# Fitting a nanobody to the helices and loops of a YpoC family protein

The target is a YpoC family protein from Bacillales; the sequence shown may be one domain of it. The binder is a 122-residue nanobody, numbered sequentially along its chain. No binding measurements back anything below: structures and outcomes alike are computed.

Target sequence: MIAVNKQLISQIAVDDWYAKWDKLSSQIHEAHATRNGQAGQFMLEGIAHFIDFLCKASEIERYDAQQSYELLPLNSGERLAFVQGNPAQYASYRQLDELYKETKKRCARLRI

Starting nanobody: QVQLQESGGGSVQAGGSLKLSCAASGRTFSDLIIGWFRQAPGQDREFVATILPSGSTFYADSVKGRFTISRDNAKNTGYLQMNSLKPEDTAVYYCAANTLVWSRGSPPKVYWGQGTQVTVSS

A model of the two together, with the target as the first chain:
Amino acid sequence: MIAVNKQLISQIAVDDWYAKWDKLSSQIHEAHATRNGQAGQFMLEGIAHFIDFLCKASEIERYDAQQSYELLPLNSGERLAFVQGNPAQYASYRQLDELYKETKKRCARLRI
Amino acid sequence: QVQLQESGGGSVQAGGSLKLSCAASGRTFSDLIIGWFRQAPGQDREFVATILPSGSTFYADSVKGRFTISRDNAKNTGYLQMNSLKPEDTAVYYCAANTLVWSRGSPPKVYWGQGTQVTVSS
Repeated sequence: MIAVNKQLISQIAVDDWYAKWDKLSSQIHEAHATRNGQAGQFMLEGIAHFIDFLCKASEIERYDAQQSYELLPLNSGERLAFVQGNPAQYASYRQLDELYKETKKRCARLRI
Repeated sequence: QVQLQESGGGSVQAGGSLKLSCAASGRTFSDLIIGWFRQAPGQDREFVATILPSGSTFYADSVKGRFTISRDNAKNTGYLQMNSLKPEDTAVYYCAANTLVWSRGSPPKVYWGQGTQVTVSS
């Protein structure tokens, strides 16, 4: 299991990271609600932003879906692979949103 | 850093076939998630297909059974085989790549090619 650096998951760092997802998720939700076709491209940005945070906070250079990470919820490798494969599906947006929320809550627990 | 170059677009009659290529330059092609998106005139860019580094493939419902995504890691190239083409497949097709690698000054991000035109006439 790859450990998280707890000094890199401060409330300020996590809130700054999550704020970008709040903006992206609003755009993705609107794209699905209006069927405008843009959800997939915004989802690619959200996925990259998620992996960027994982790599920074775990001090690694490479995400590996077969690796366990202290930062991530259970089964995140399979959940991310589903999202990465199907970025335009509403189910993928819901899954990525859950991953963001669960990871934020996990950061709060790991700080203590 | 990754640069993507699409090729293989053109004009065909309905029912025809085309094969698109996405040549990647860079050192980590085997780590890339390769996707194809398309944009018809007056429309937003929409998802077509994805291939993961594992080889797992995913397709939009509108192209399932007609399009096949593949990759050749030795040639640093992804492909989209398009069969049974319909006029509604007319669009600019874009290759997209997500990296799984974070390095100093070069975080994971999405790369796009310049696009290649596919025109299907009835």

In the starting model, the nanobody sat across target helices and their connecting loops. In CDR1, D31 formed a salt bridge with the target's R62, and I33 lay against Q84. In CDR2, T50 touched G85, L52 covered A81 and Q84, and F58 rested on G85 and N86. CDR3 supplied a backbone hydrogen bond from L100 to Y63, W102 beside D52, C55 and K56, P108 on I51 and D52, and V110 on L44 and E45. Framework residues F37, D44, F47 and W112 filled in the near edge, around L44 and the loops at N36 and P87.

Each design below was built on the best one so far, called the parent. A design replaced the parent only when its predicted binding was better.

## CDR1 and CDR2 facing R62, Q84 and G85

The first design carried D31E + L52F + F58A + N98S. In the parent, D31 paired with the target's R62, L52 covered A81 and Q84, F58 sat on G85 and N86, and N98 only grazed L44 and I47. Predicted binding was strongly reduced, and the parent stayed. The model could not place this binder reliably, so there are no new contacts to read. Losing the large F58 side chain may have contributed, but four mutations came together.

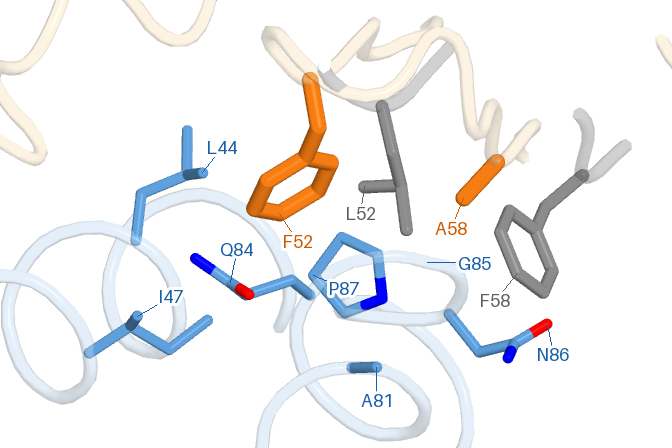
Close-up of L52F and F58A, with old side chains in gray, new ones in orange and target residues, including A81, Q84, G85 and N86, in blue. In every panel, a dashed line is a polar contact in that particular model; the text goes by what most predictions agree on, which may be fewer bonds.

The next design combined D31Q + F58L + N98F on the same parent. D31Q removed the charge that met R62, F58L swapped an aromatic ring for a smaller hydrophobic group over G85 and N86, and N98F put a ring near L44 and I47. This design underperformed badly in silico and was dropped. Again no trustworthy placement emerged, and the three effects cannot be separated.

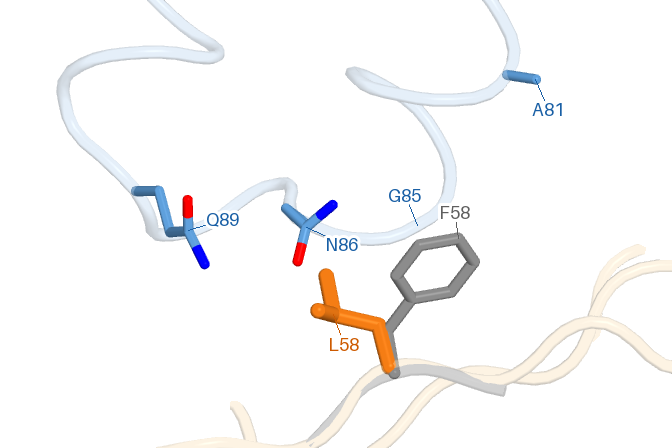
Close-up of F58L, laid onto the earlier design's pose, with target residues A81, G85, N86 and Q89.

I33D was then tested alone. I33 had been a hydrophobic contact for the target's Q84. The mutation was predicted to be highly deleterious, so I33 was kept. The binder's position became uncertain, probably because a charged group was a poor substitute for a greasy one here.

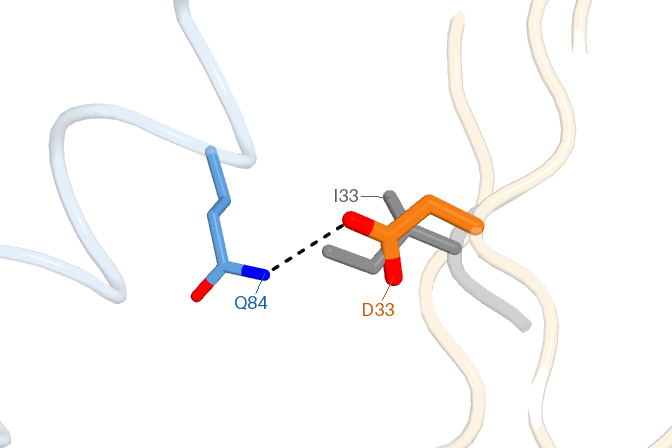
Close-up of I33D beside the target's Q84.

F58L came back by itself, which tested the ring over G85 and N86 directly. Computed binding went down sharply, and F58 was retained. With no dependable pose, the contacts cannot say why, but leucine is also hydrophobic, so the ring's size or aromatic character probably matters.

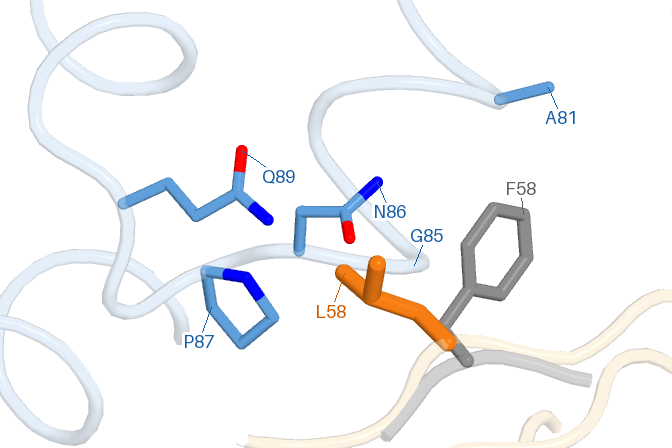
Close-up of F58L, laid onto the earlier design's pose, with target residues A81, G85, N86, P87 and Q89.

## CDR3 beside Y63, and the CDR2 surface

L100V trimmed a CDR3 side chain whose residue made a backbone hydrogen bond with the target's Y63. Predicted binding was reduced, though less drastically than in the designs before it, and the parent stayed. V100 now touched I51 and Y63, but the backbone hydrogen bond no longer appeared, and W102 lost its packing on D52. Losing that bond is the likeliest cost.

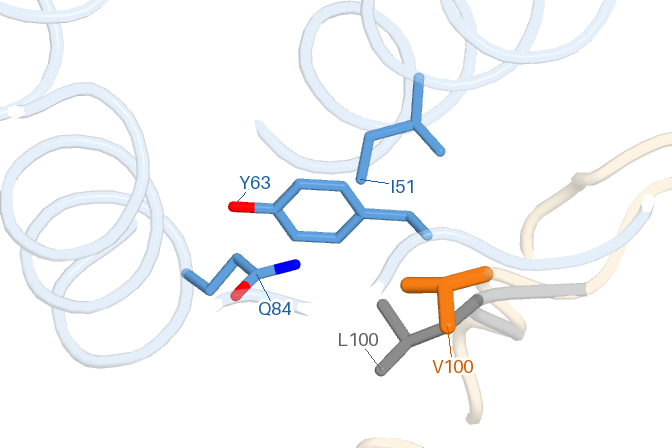
Close-up of L100V with target residues I51, Y63 and Q84.

I33L + F58E + V110M changed three contact points: I33 on Q84, F58 on G85 and N86, and V110 on L44 and E45. The combination was expected to hurt binding severely, and it was set aside. No firm placement was found. An acidic group in place of F58's ring is a plausible burden, though the other two mutations cannot be cleared.

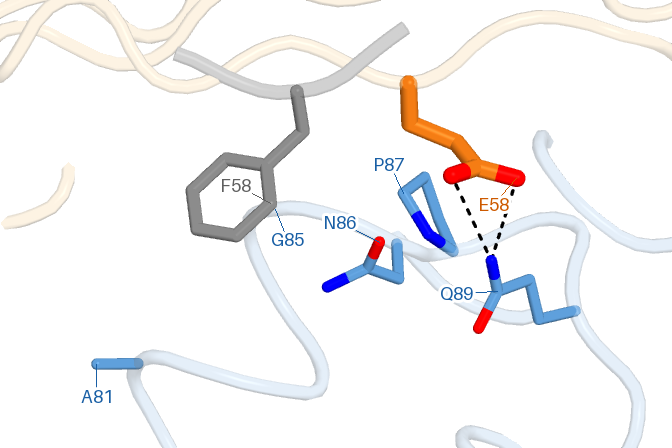
Close-up of F58E with target residues A81, G85, N86, P87 and Q89.

T50K + V101I + P108A followed. T50 had touched G85, V101 had skimmed E61 and R62, and P108 had rested on I51 and D52. Computed binding fell steeply, leaving the parent in place. The interface could not be modelled with confidence; a long, charged lysine where a small threonine had fitted may be part of the problem.

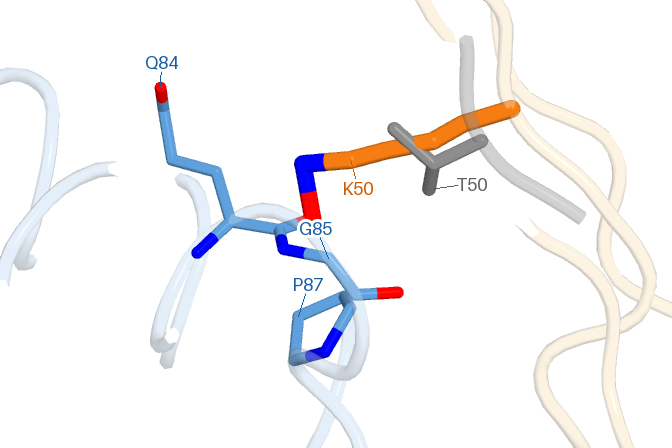
Close-up of T50K with target residues Q84, G85 and P87.

I33M + L52P + F58L altered three residues that lined the Q84 to N86 stretch of the target. This design was predicted to be far weaker than the parent and was discarded. Its pose was unreliable too. F58L had been damaging alone, so it probably contributed, while the shares of I33M and L52P remain unknown.

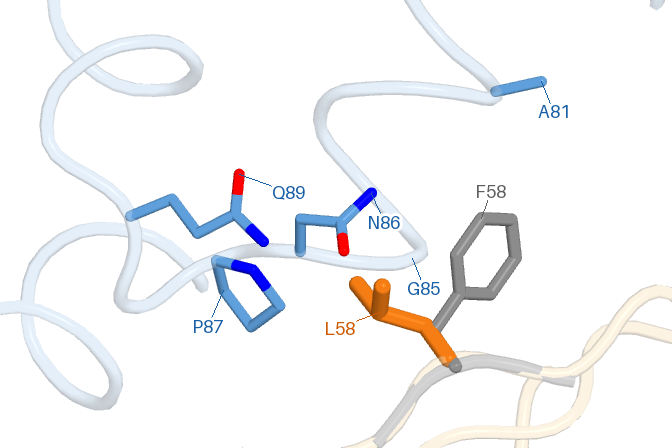
Close-up of F58L, laid onto the earlier design's pose, with target residues A81, G85, N86, P87 and Q89.

## Position 33, then CDR3 near D52 and A48

I33V removed a little bulk from the CDR1 side chain resting on the target's Q84. Predicted binding improved, and I33V became the new parent. V33 made only a light contact with Q84, less than I33 had, so the contacts do not explain the gain.

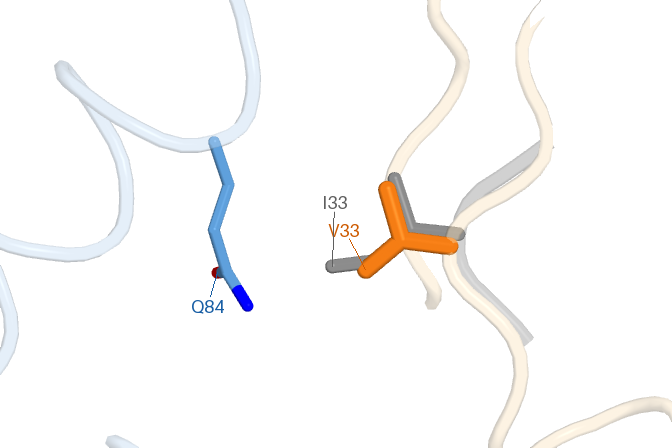
Close-up of I33V beside the target's Q84.

On that parent came D31L + F58S + V101L + W102R. D31 had paired with R62, F58 had covered G85 and N86, V101 had touched R62, and W102 had hydrogen-bonded to D52 while packing on D52 and C55. The design underperformed by a wide margin in silico and was rejected. L31 still touched R62 but without a salt bridge, and S58 hydrogen-bonded to N86 and to the backbone of G85. L101 reached E61 and R62, while R102 gained a salt bridge with D52. R102 also brought its positive charge close to the target's K56, a likely penalty, though not one that can be isolated.

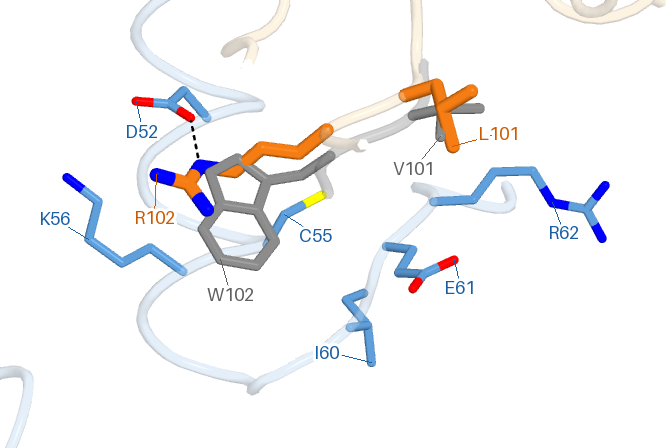
Close-up of W102R and V101L with target residues D52, C55, K56, I60, E61 and R62.

N98L + V101H + K109R kept the changes within CDR3. N98 had packed on L44, V101 on R62, and K109 had only brushed A48. Computed binding went up, and this design became the parent. L98 now packed on I47 and A48, H101 stayed on R62, and R109 still made only slight contact. P108 gained A48, while T50 lost G85 and W112 lost L44. A hydrophobic side chain at 98 suits I47 and A48, but the gain belongs to the trio.

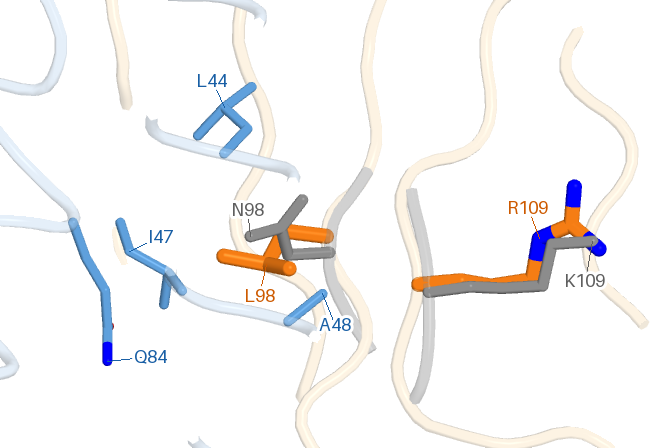
Close-up of N98L and K109R with target residues L44, I47, A48 and Q84.

## CDR2 and CDR3 over the helices

L52W + H101Q + P107W placed two large aromatic residues at the interface. L52 had covered A81 and Q84, H101 had packed on R62, and P107 had barely met D52. Predicted binding was greatly reduced, and the parent was kept. The whole binder shifted: W52 reached I47, I51 and Q84, W107 landed on K20, L24 and H49, and Q101 kept only a faint contact with D52. The added bulk probably did not fit the earlier arrangement.

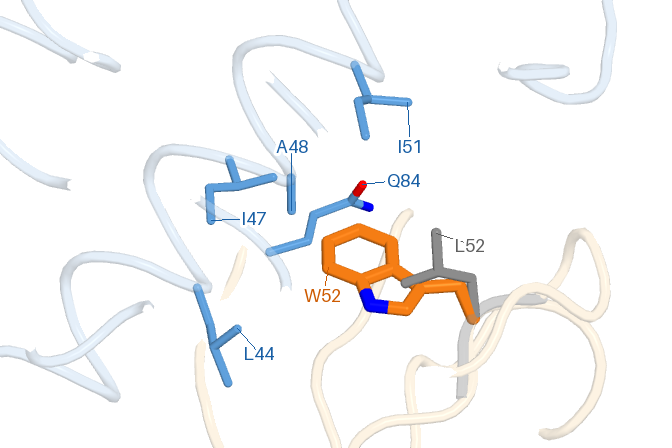
Close-up of L52W, with the old binder laid onto the new pose and target residues L44, I47, A48, I51 and Q84.

V33L + L98M + L100H adjusted three residues that touched Q84, the I47 and A48 pair, and Y63, respectively. The design was predicted to be weaker, so the parent held. Yet L33 kept Q84, M98 added Q84 to its contacts, and H100 kept the backbone hydrogen bond to Y63 while gaining I51 and a hydrogen bond to Q84. Elsewhere, W102 lost its hydrogen bond to D52 and P108 lost A48. Those losses may have outweighed the gains.

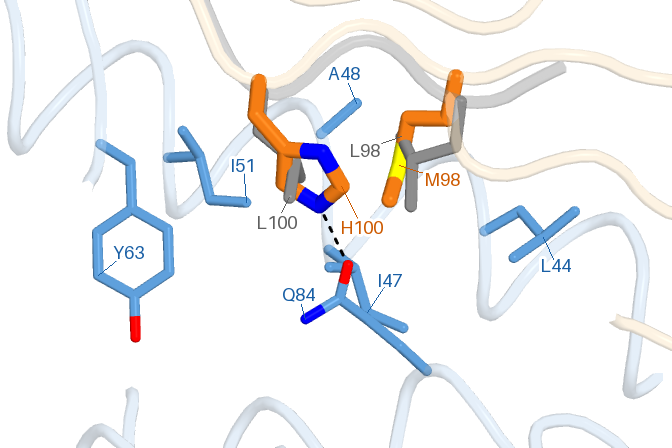
Close-up of L100H and L98M with target residues L44, I47, A48, I51, Y63 and Q84.

T28H + L52I + W102Y + S103Y touched both ends of the paratope. T28 had grazed R62, L52 had covered A81 and Q84, W102 had bonded to D52 and packed on C55, K56 and E61, and S103 had no steady contact. This design outperformed the parent in silico and replaced it. I52 kept both of its partners. Y102 preserved the hydrogen bond to D52, the packing on C55 and E61, and the backbone bond to E61, but gave up K56. H28 and Y103 made no steady contact, while T50 gained P87 and L100 gained I51. Tyrosine, both aromatic and polar, seems able to stand in for W102, but no single mutation can claim the gain.

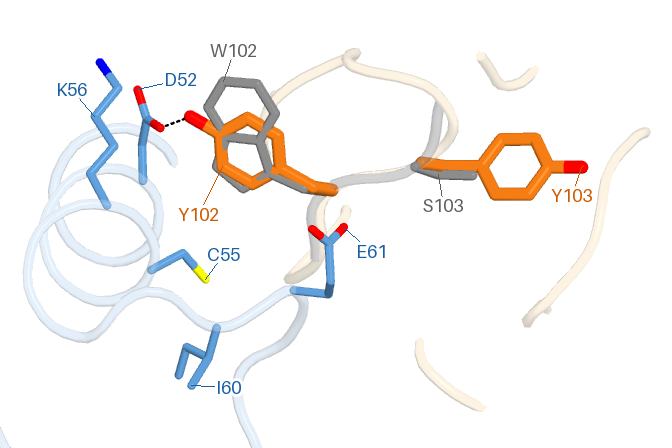
Close-up of W102Y and S103Y with target residues D52, C55, K56, I60 and E61.

## The edge at L44 and E45, and position 52

P53A + F58Q + P108A + V110N spread across CDR2 and CDR3. P53 had grazed Q84, F58 had covered G85 and N86, P108 had packed on A48, I51 and D52, and V110 had met L44 and E45. The set was predicted to be severely deleterious, and the parent remained. A53 lost its contact, Q58 kept only N86, A108 lost A48, and N110 lost E45. Y102 no longer bonded to D52, and L100 left I51. Less hydrophobic cover is a reasonable explanation for the group.

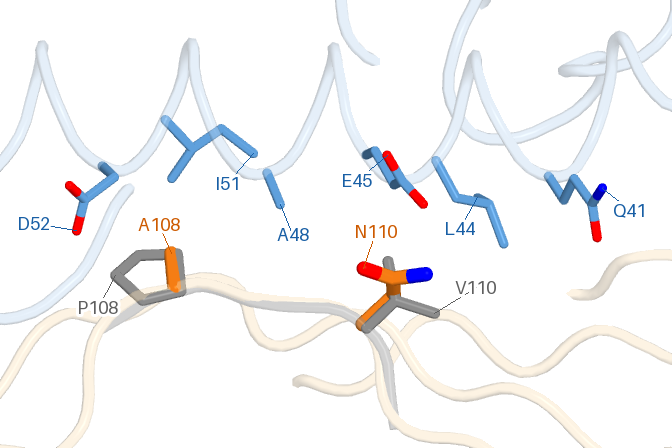
Close-up of P108A and V110N with target residues Q41, L44, E45, A48, I51 and D52.

I52L + P107Y + V110T came next. I52 had packed on A81 and Q84, P107 had barely met D52, and V110 had packed on L44 and E45. Computed binding went down, and the parent stayed. L52 held its partners, and T110 even added a hydrogen bond to E45, but Y107 made no steady contact. F58 lost N86, T50 lost P87 and F37 lost Q41, losses that may have outweighed the new bond.

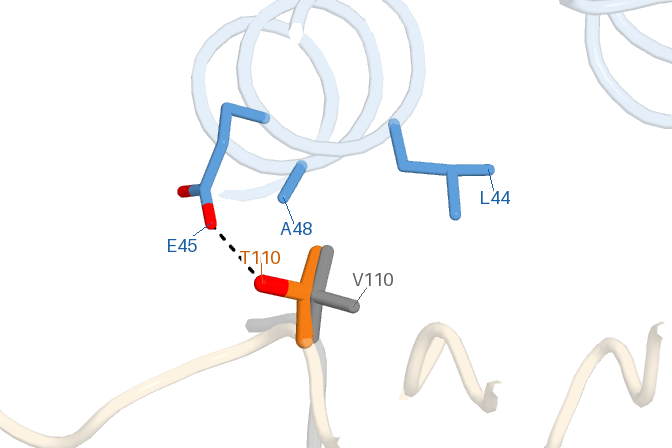
Close-up of V110T with target residues L44, E45 and A48.

I52L was also made alone, changing only the shape of the side chain on A81 and Q84. Predicted binding was essentially unchanged, and the parent was retained. L52 kept both contacts, though T50 lost P87. The two side chains have the same size and similar greasiness, which fits a neutral result. It also suggests that P107Y, V110T or the pair accounted for the drop in the previous design.

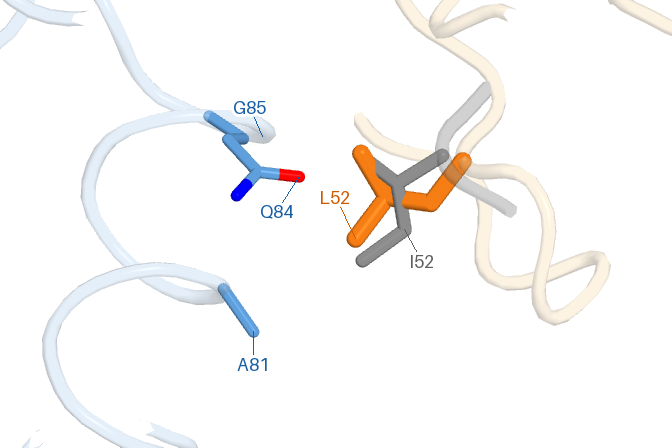
Close-up of I52L with target residues A81, Q84 and G85.

## The final complex

The overall best was the design that introduced T28H + L52I + W102Y + S103Y, on top of I33V and N98L + V101H + K109R. Its predicted binding was far better than that of the starting nanobody, and its interface was modelled with confidence.

Final nanobody: QVQLQESGGGSVQAGGSLKLSCAASGRHFSDLVIGWFRQAPGQDREFVATIIPSGSTFYADSVKGRFTISRDNAKNTGYLQMNSLKPEDTAVYYCAALTLHYYRGSPPRVYWGQGTQVTVSS

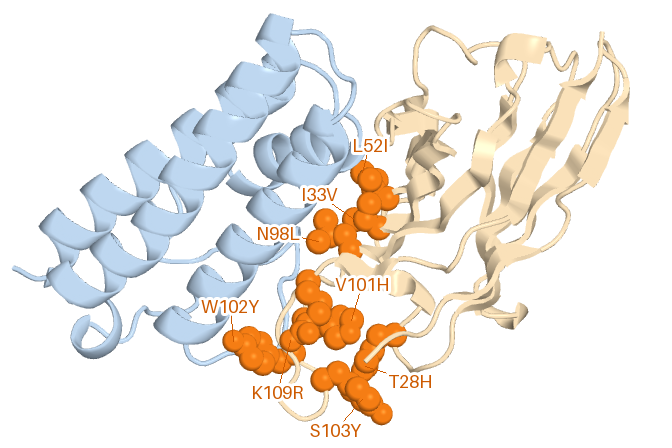
The whole final complex, with the target in pale blue, the binder in pale orange and the side chains that differ from the start as orange spheres.

## What this target wants from a binder

The clearest lesson is at position 58. The predictions favor phenylalanine over G85 and N86: leucine alone was strongly deleterious, and every design with another residue there fared badly. Position 33, against Q84, favors a modest hydrophobic side chain, with valine ahead of isoleucine and aspartate to be avoided. Position 52, over A81 and Q84, accepts isoleucine or leucine equally; phenylalanine, proline and tryptophan appeared only in failed combinations.

In CDR3, the predictions favor leucine at 100, with its backbone bond to Y63, over valine. An aromatic residue at 102 that can bond to D52 looks suitable, as tryptophan or tyrosine, while arginine is doubtful near K56. Leucine at 98 suits I47 and A48, although its benefit was never isolated. Keeping P108 on I51 and D52, and V110 on L44 and E45, is the cautious choice, since their replacements appeared only in losing combinations. The same holds for D31 opposite R62, whose replacements always came with a change at F58.

Overall, the predictions favor compact hydrophobic contacts on the helices, an aromatic ring at the G85 and N86 loop, and a few well-kept polar bonds to D52, Y63, E61 and R62. Extra contacts alone were a poor guide: some designs gained them and still scored lower.